Researcher: The target is an HPr family phosphocarrier protein from Bacillaceae.

Target sequence: MEIQKSFCVREGNFNVQNILELIQLNSSFDCEVYVKKLDKLINAKSILGTMNLFIYLRSGEEFTMILNGEDAEYAEKQITKFFEKHMSVTSTLFMG

Starting minibinder sequence: SLSEEEKEILAKYVRYLIRWLERFLKEGLISEEKYERAKEILIIMAEVNGDFFLEELEALVESKDPKKFYNKFFGVQ

Structure prediction before any mutation:
């Protein structure tokens, strides 16, 4: 089962600790977790790729999470909640 | 936490991967801005959370595969 969901950064300047917690959360799921931005696809369980992507994101930038596996629906809910509560990142309305 | 020996090993892996970044820069595969950003991230990650970082770096260095490192860091198309 594959889920794609787009997000928008509300306040940039993510700190390293929040990004590490996001990676730990992503790694807790059985499904594959990827981030797509522009033409690049990053494994969101990878520290190097995920840190490089998020540490420099600014307000108004968008990215897509791609979740593929049996627990994808659960993962989507947990990741969305984490973004909204801890990182000032919100889902976009036109994700279909 | 990392032991002093593990910290030294981590520093060695970081320096090794920075040499791969220098090669990418010299070969025109990344810009100077991308090179400096990637180098900064490697150093910060080694300082902040080396425990989790050590295994990933060791796997990359032991692979002897710069393309794998490039793709993991900068993504695939």
């Amino acid at each position: 089962m594959e889920i794609q969901k787009s997000f928008c950064v509300r306040e940039g300047n993510f700190n390293v600790q929040n990004i590490l917690e996001l990676i730990q959360l992503n790694s807790s799921f059985d499904c594959e977790v990827y981030v797509k931005k522009l033409d690049k696809l990053i494994n969101a369980k990878s520290i190097l790729g995920t840190m490089n992507l998020f540490i420099y994101l600014r307000s108004g930038e968008e990215f897509t999470m791609i979740l593929n596996g049996e627990d994808a629906e659960y993962a989507e809910k947990q990741i969305t909640k984490f973004f909204e509560k801890h990182m000032s990142v919100t889902s976009t309305l036109f994700m279909g | 936490s990392l032991s002093e020996e593990e910290k030294e090993i981590l520093a060695k892996y970081v320096r090794y991967l920075i040499r791969w970044l220098e090669r990418f820069l010299k070969e025109g595969l990344i810009s100077e801005e991308k090179y400096e950003r990637a180098k900064e991230i490697l150093i910060i990650m080694a300082e902040v959370n080396g425990d989790f970082f050590l295994e990933e770096l060791e796997a990359l260095v032991e692979s002897k595969d710069p393309k794998k490192f490039y793709n993991k860091f900068f993504g695939v198309q």

Modeller: The structures and binding effects here, however plausible, are computed rather than measured.

Researcher: Do the binder changes F52Y and F53Y improve complementarity with the target?

Modeller: No, predicted binding worsens. Both phenylalanines lie against target Ile47, and Phe53 also meets target Leu48. The candidate has no reliable placement. Adding hydroxyls beside these hydrophobic residues may be costly, though either change could be responsible.

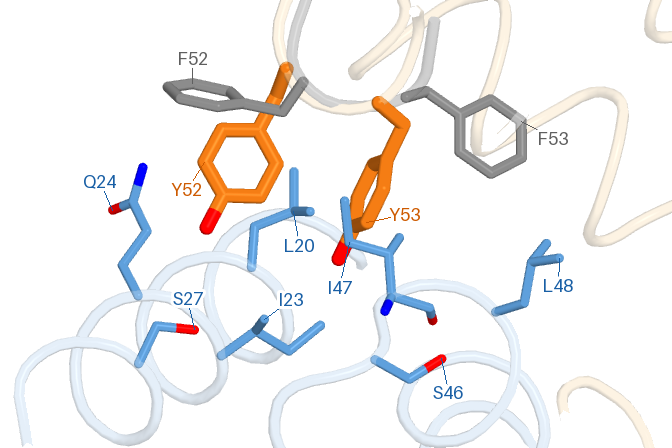
F52Y and F53Y overlaid on the template's pose near target Ile47 and Leu48, with old side chains gray, new ones orange and target residues blue. Here and below, any dashes link polar atoms that lie close in one sampled model; the description keeps to bonds found in a majority of the models.

Researcher: Tell me whether L60A with V76A affects binding.

Modeller: It seems to: predicted binding weakens. Binder Leu60 grazes target Leu48, while Val76, in the binder's tail, forms a backbone hydrogen bond with target Leu41. Alanine could keep that bond, so the contacts don't readily explain why the pose becomes uncertain.

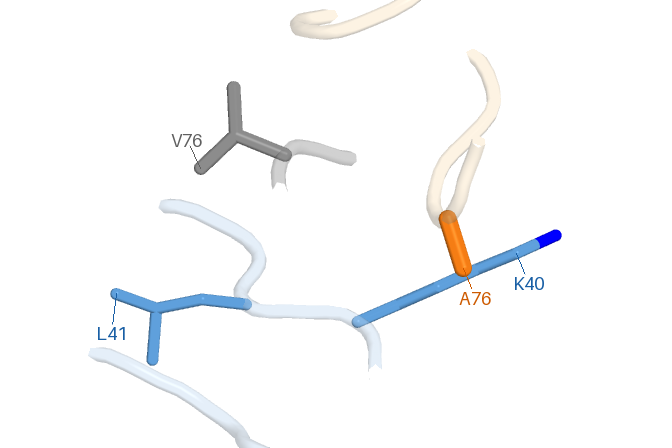
V76A overlaid on the template's pose beside target Lys40 and Leu41.

Researcher: Would you expect I41T and M45L to help the binder engage?

Modeller: Yes, they should help greatly. In the binder's second helix, Ile41 rests on target Met51, Asn52, Ile55 and Tyr56. Threonine keeps the first two and hydrogen-bonds to that asparagine, which loses its bond to binder Phe73's backbone. Leu45 adds target Ile47 and Leu48 to methionine's contact with target Met51, and binder Ile44 reaches target Val16. A polar partner beside broader hydrophobic packing plausibly explains the gain. This pair enters the template.

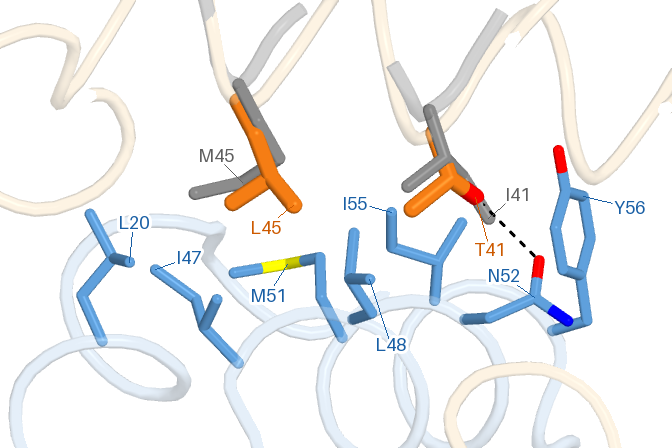
I41T and M45L among target Ile47, Leu48, Met51 and Asn52.

Researcher: Does L45Y improve the fit?

Modeller: No, modelled binding is far worse, with no dependable pose. Binder Leu45 nestles among target Ile47, Leu48 and Met51, where a large ring with a polar tip probably cannot fit.

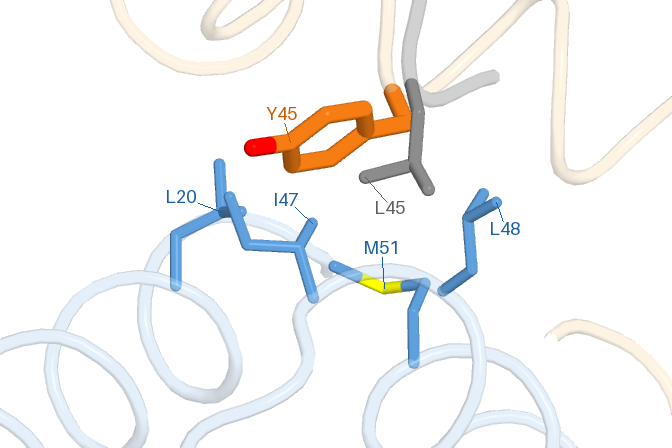
L45Y beside target Ile47, Leu48 and Met51.

Researcher: Do R37K and E56D affect binding?

Modeller: They seem to: predicted binding weakens sharply, and the placement becomes unclear. Binder Arg37 lies against target Tyr56 and bonds to it through the backbone, while binder Glu56 skims target Ser46, Ile47 and Leu48. Both charges survive, so shape or reach may matter.

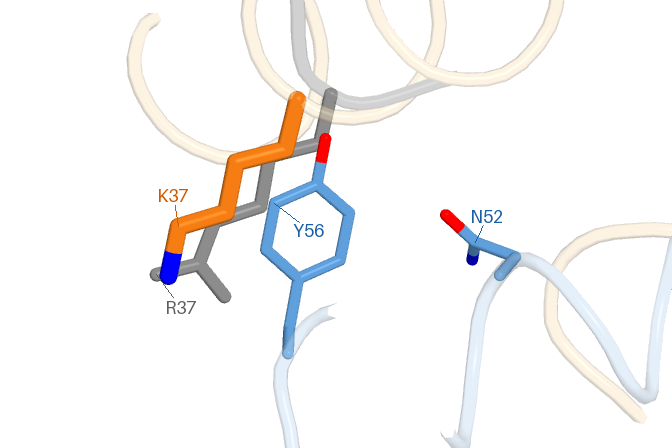
R37K near target Asn52 and Tyr56.

Researcher: Would you expect A38S, F69Q and V76A to help?

Modeller: No, they should hinder engagement badly. Binder Ala38 brushes target Asn52, Phe69 in the third helix covers target Leu48, and Val76 pairs with target Leu41. No convincing pose remains. Losing hydrophobic cover is one possible cause, but the changes are not separated.

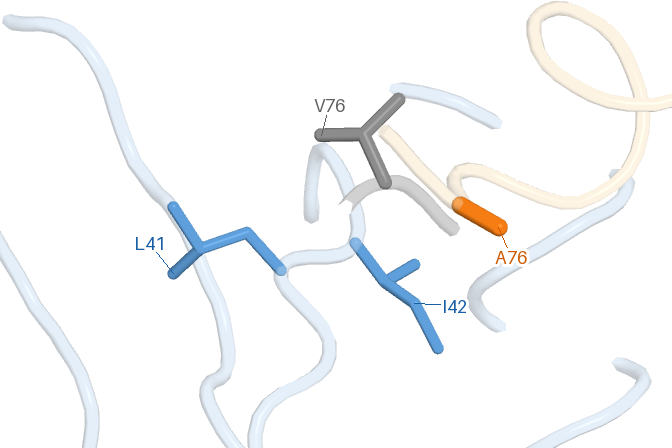
V76A overlaid on the template's pose near target Leu41 and Ile42.

Researcher: Do I44P, L45V and F52H improve complementarity?

Modeller: No, computed binding is much worse, and the pose is unresolved. The original side chains contact target Val16, Ile47, Leu48 and Met51 between them. Proline may disrupt the binder's helix, valine has less reach, and histidine is more polar; any could contribute.

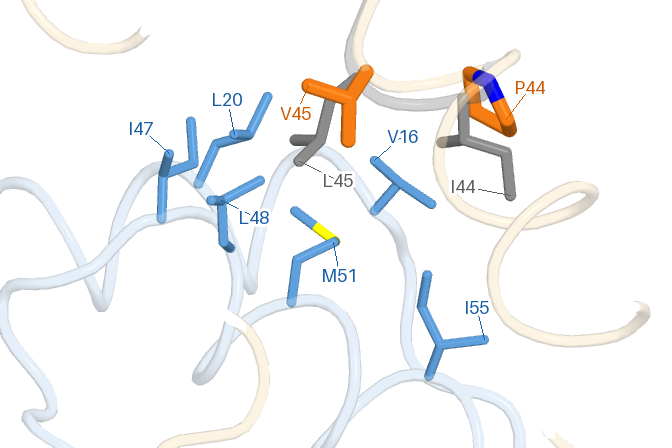
I44P and L45V overlaid on the template's pose near target Val16, Ile47 and Met51.

Researcher: Tell me whether F74L affects binding.

Modeller: It seems to: predicted binding drops steeply. Either side chain only skirts the target, near its Lys40 and Asn52. Binder Glu56 gains contact with target Leu48, but binder Phe69 leaves it, and binder Asn49 leaves target Leu20. The ring may therefore support the arrangement of the binder's helices.

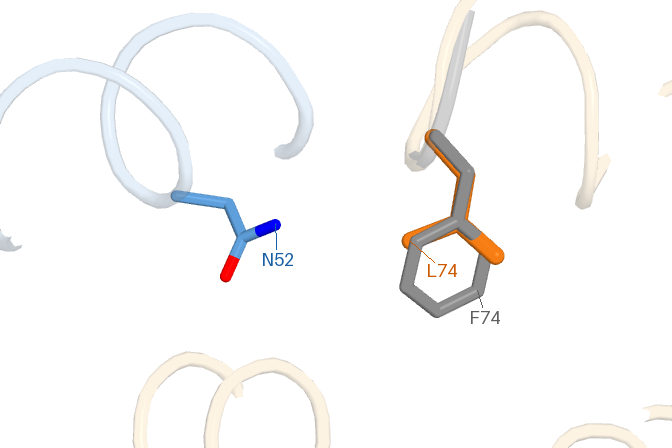
F74L near target Asn52.

Researcher: Would you expect R37H to help?

Modeller: No, modelled engagement seems essentially unaffected. Histidine retains both the packing and the backbone hydrogen bond with target Tyr56, suggesting that another flat side chain can do arginine's job. The template keeps Arg37.

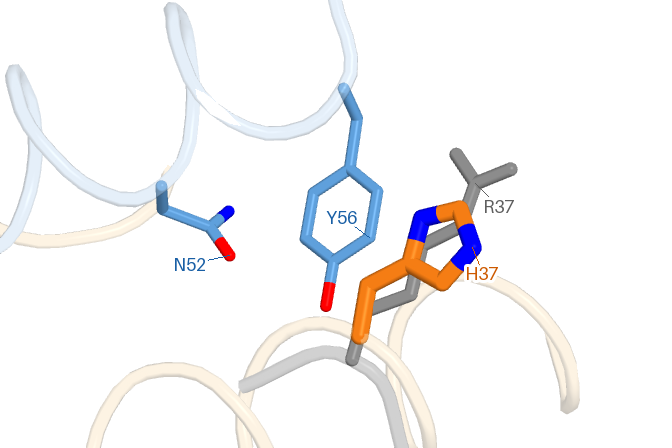
R37H beside target Asn52 and Tyr56.

Researcher: Does L42I improve the fit?

Modeller: No, predicted binding is about the same. Both isomers make only glancing contact with target Leu48. Binder Glu56 gains a hydrogen bond to target Ser46 and contact with target Ile47, without evident benefit, so Leu42 stays.

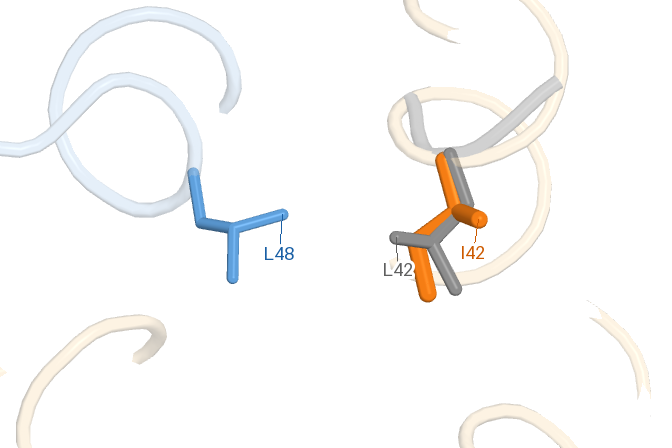
L42I next to target Leu48.

Researcher: Do L42S and F73M affect binding?

Modeller: They seem to: modelled binding is far weaker, with no trustworthy placement. Binder Leu42 borders target Leu48, and Phe73 presses on target Leu48 and Asn52. A small polar serine and a flexible methionine may together loosen this hydrophobic cluster.

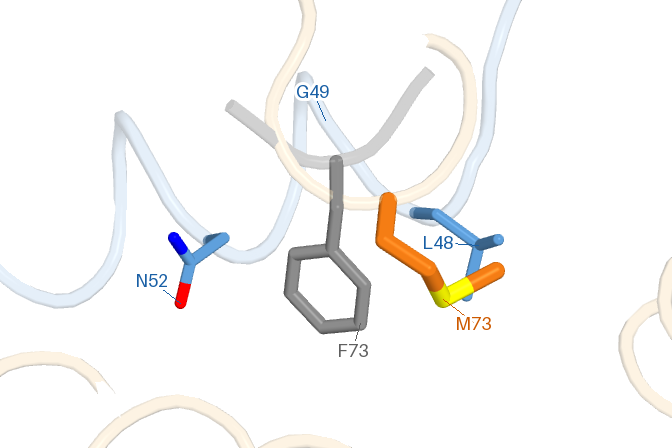
F73M overlaid on the template's pose near target Leu48, Gly49 and Asn52.

Researcher: Would you expect E40Y, L45M and F53W to help?

Modeller: No, they should hinder engagement severely. Binder Tyr40 loses glutamate's hydrogen bond to target Tyr56, and Met45 loses target Met51. Where binder Phe53 covers target Ile47 and Leu48, tryptophan merely grazes the isoleucine. Binder Phe73's backbone regains its bond to target Asn52, apparently too little to offset thinner contact at all three sites.

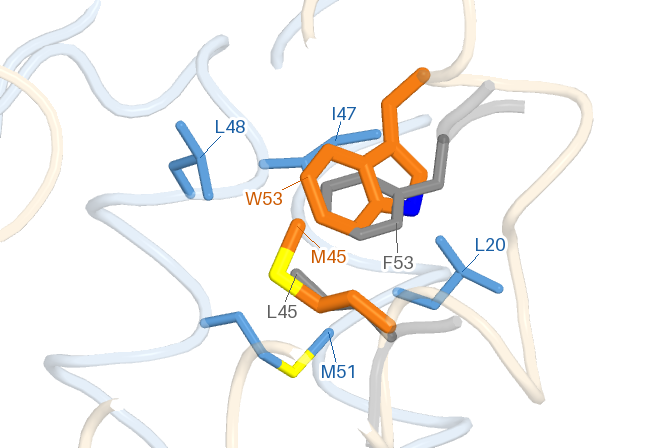
L45M and F53W near target Ile47, Leu48 and Met51.

Researcher: Does K72T improve complementarity?

Modeller: Yes, predicted binding improves. Binder Lys72's backbone bond to target Gly49 gives way to threonine packing against target Leu48. Binder Glu56 also touches target Ile47 and hydrogen-bonds to its backbone and to target Ser46. The compact side chain may let the binder settle more snugly here. Thr72 joins the template.

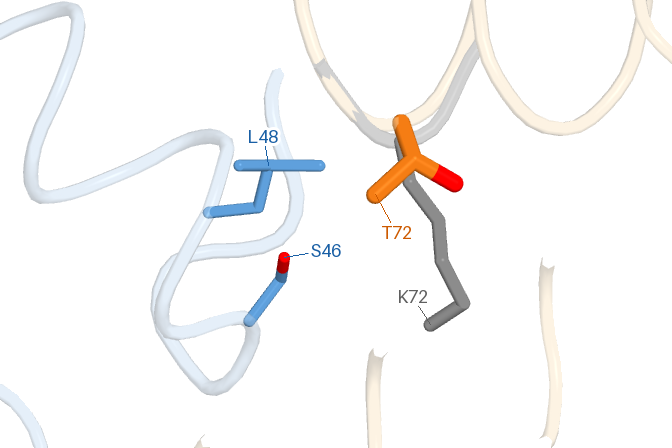
K72T beside target Ser46 and Leu48.

Researcher: Tell me whether F52Q with F74I affects binding.

Modeller: It seems to: computed binding weakens greatly, and no clear pose emerges. Binder Phe52 rests on target Ile47, while Phe74 sits at the interface's fringe. Since F74L alone fares badly, losing that same ring could be enough, leaving glutamine's effect unknown.

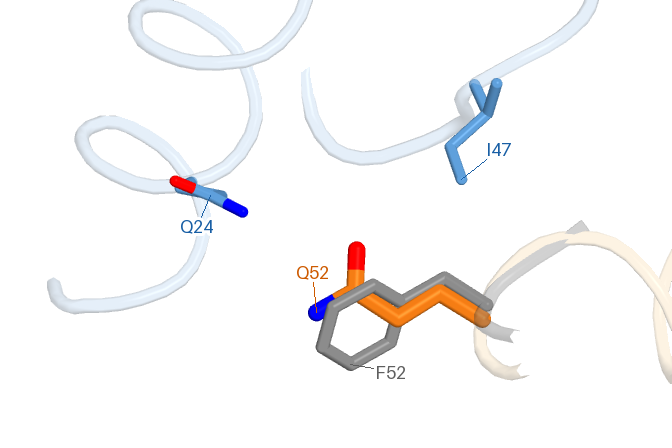
F52Q near target Gln24 and Ile47.

Researcher: Would you expect T41Y to help?

Modeller: No, it should hinder engagement considerably. Tyrosine keeps target Met51 and Asn52 and adds target Ile55, but its hydrogen bond goes to the asparagine's backbone. Binder Arg37 and Glu40 both lose target Tyr56, suggesting that the bulky ring pushes this stretch of helix away.

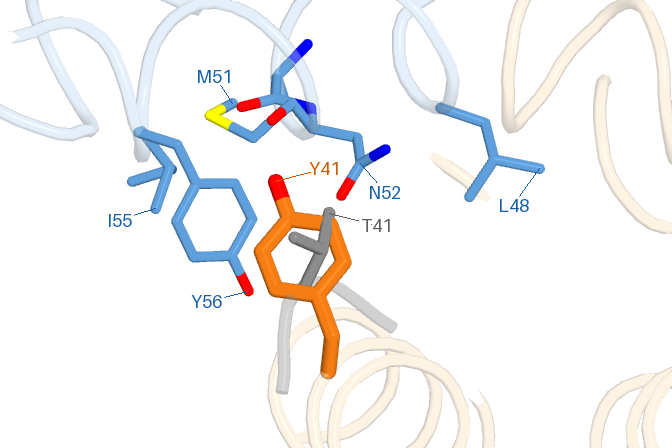
T41Y among target Met51, Asn52, Ile55 and Tyr56.

Researcher: Does F73I improve the fit?

Modeller: Yes, modelled binding improves. Isoleucine retains the contacts with target Leu48 and Asn52. Binder Thr72 slips off that leucine, but binder Glu56 gains a hydrogen bond to its backbone. A smaller, branched side chain may allow a closer approach. The template takes Ile73.

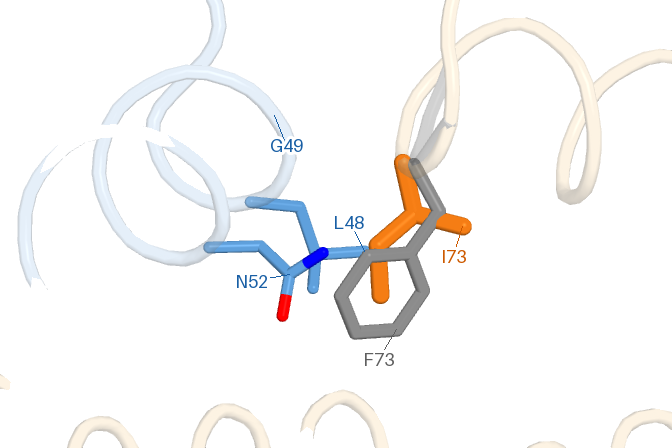
F73I beside target Leu48, Gly49 and Asn52.

Researcher: Do N49F, F52N and Q77N affect binding?

Modeller: They seem to: predicted binding improves. Binder Asn49 touches only target Leu20, whereas phenylalanine also reaches target Val16, Gln17 and Met51. Binder position 52 trades target Ile47 for Leu20, and binder Asn77 adds a hydrogen bond to target Lys40. Binder Lys34 no longer sits near that like charge, Thr72 regains target Leu48, and Ile44 loses target Val16. Wider hydrophobic coverage could explain the gain, though no change is isolated. All three are kept.

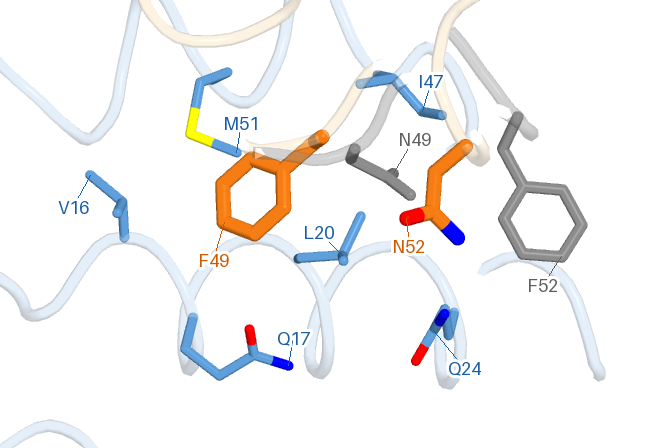
N49F and F52N near target Val16, Gln17, Leu20, Ile47 and Met51.

Researcher: Which design comes out best?

Modeller: That last candidate, predicted to bind far better than the start, with a confidently modelled interface. It carries I41T, M45L, N49F, F52N, K72T, F73I and Q77N.

Final sequence: SLSEEEKEILAKYVRYLIRWLERFLKEGLISEEKYERAKETLIILAEVFGDNFLEELEALVESKDPKKFYNTIFGVN

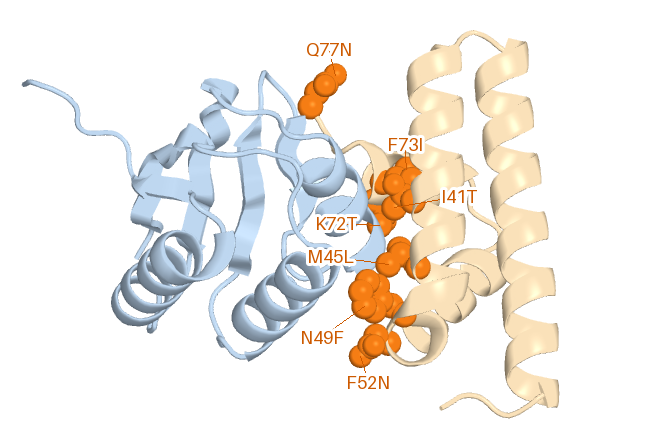
The final complex, with the target pale blue, the binder pale orange and side chains that differ from the start as orange spheres.

Researcher: What does this target want from a binder?

Modeller: The predictions favor hydrophobic cover for target Ile47, Leu48 and Met51. Binder Leu45 meets all three, while Leu42, Phe53, Phe69 and the compact Thr72 and Ile73 surround target Leu48. Binder Phe49 extends that cover to target Val16 and Leu20.

Around this core, they favor well-placed hydrogen bonds: binder Thr41 to target Asn52, Glu40 to target Tyr56, Glu56 to target Ser46 and the neighboring backbone, and Asn77 to target Lys40. Binder Val76 pairs with target Leu41 through the backbone, and position 37 accepts arginine or histidine against target Tyr56.

They argue against tyrosine at binder position 41 or 45, and against replacing Phe74 with leucine, despite its marginal contact. Proline in the second helix and polar replacements for binder Leu42 or Phe69 also look risky, though that evidence comes only from combined changes.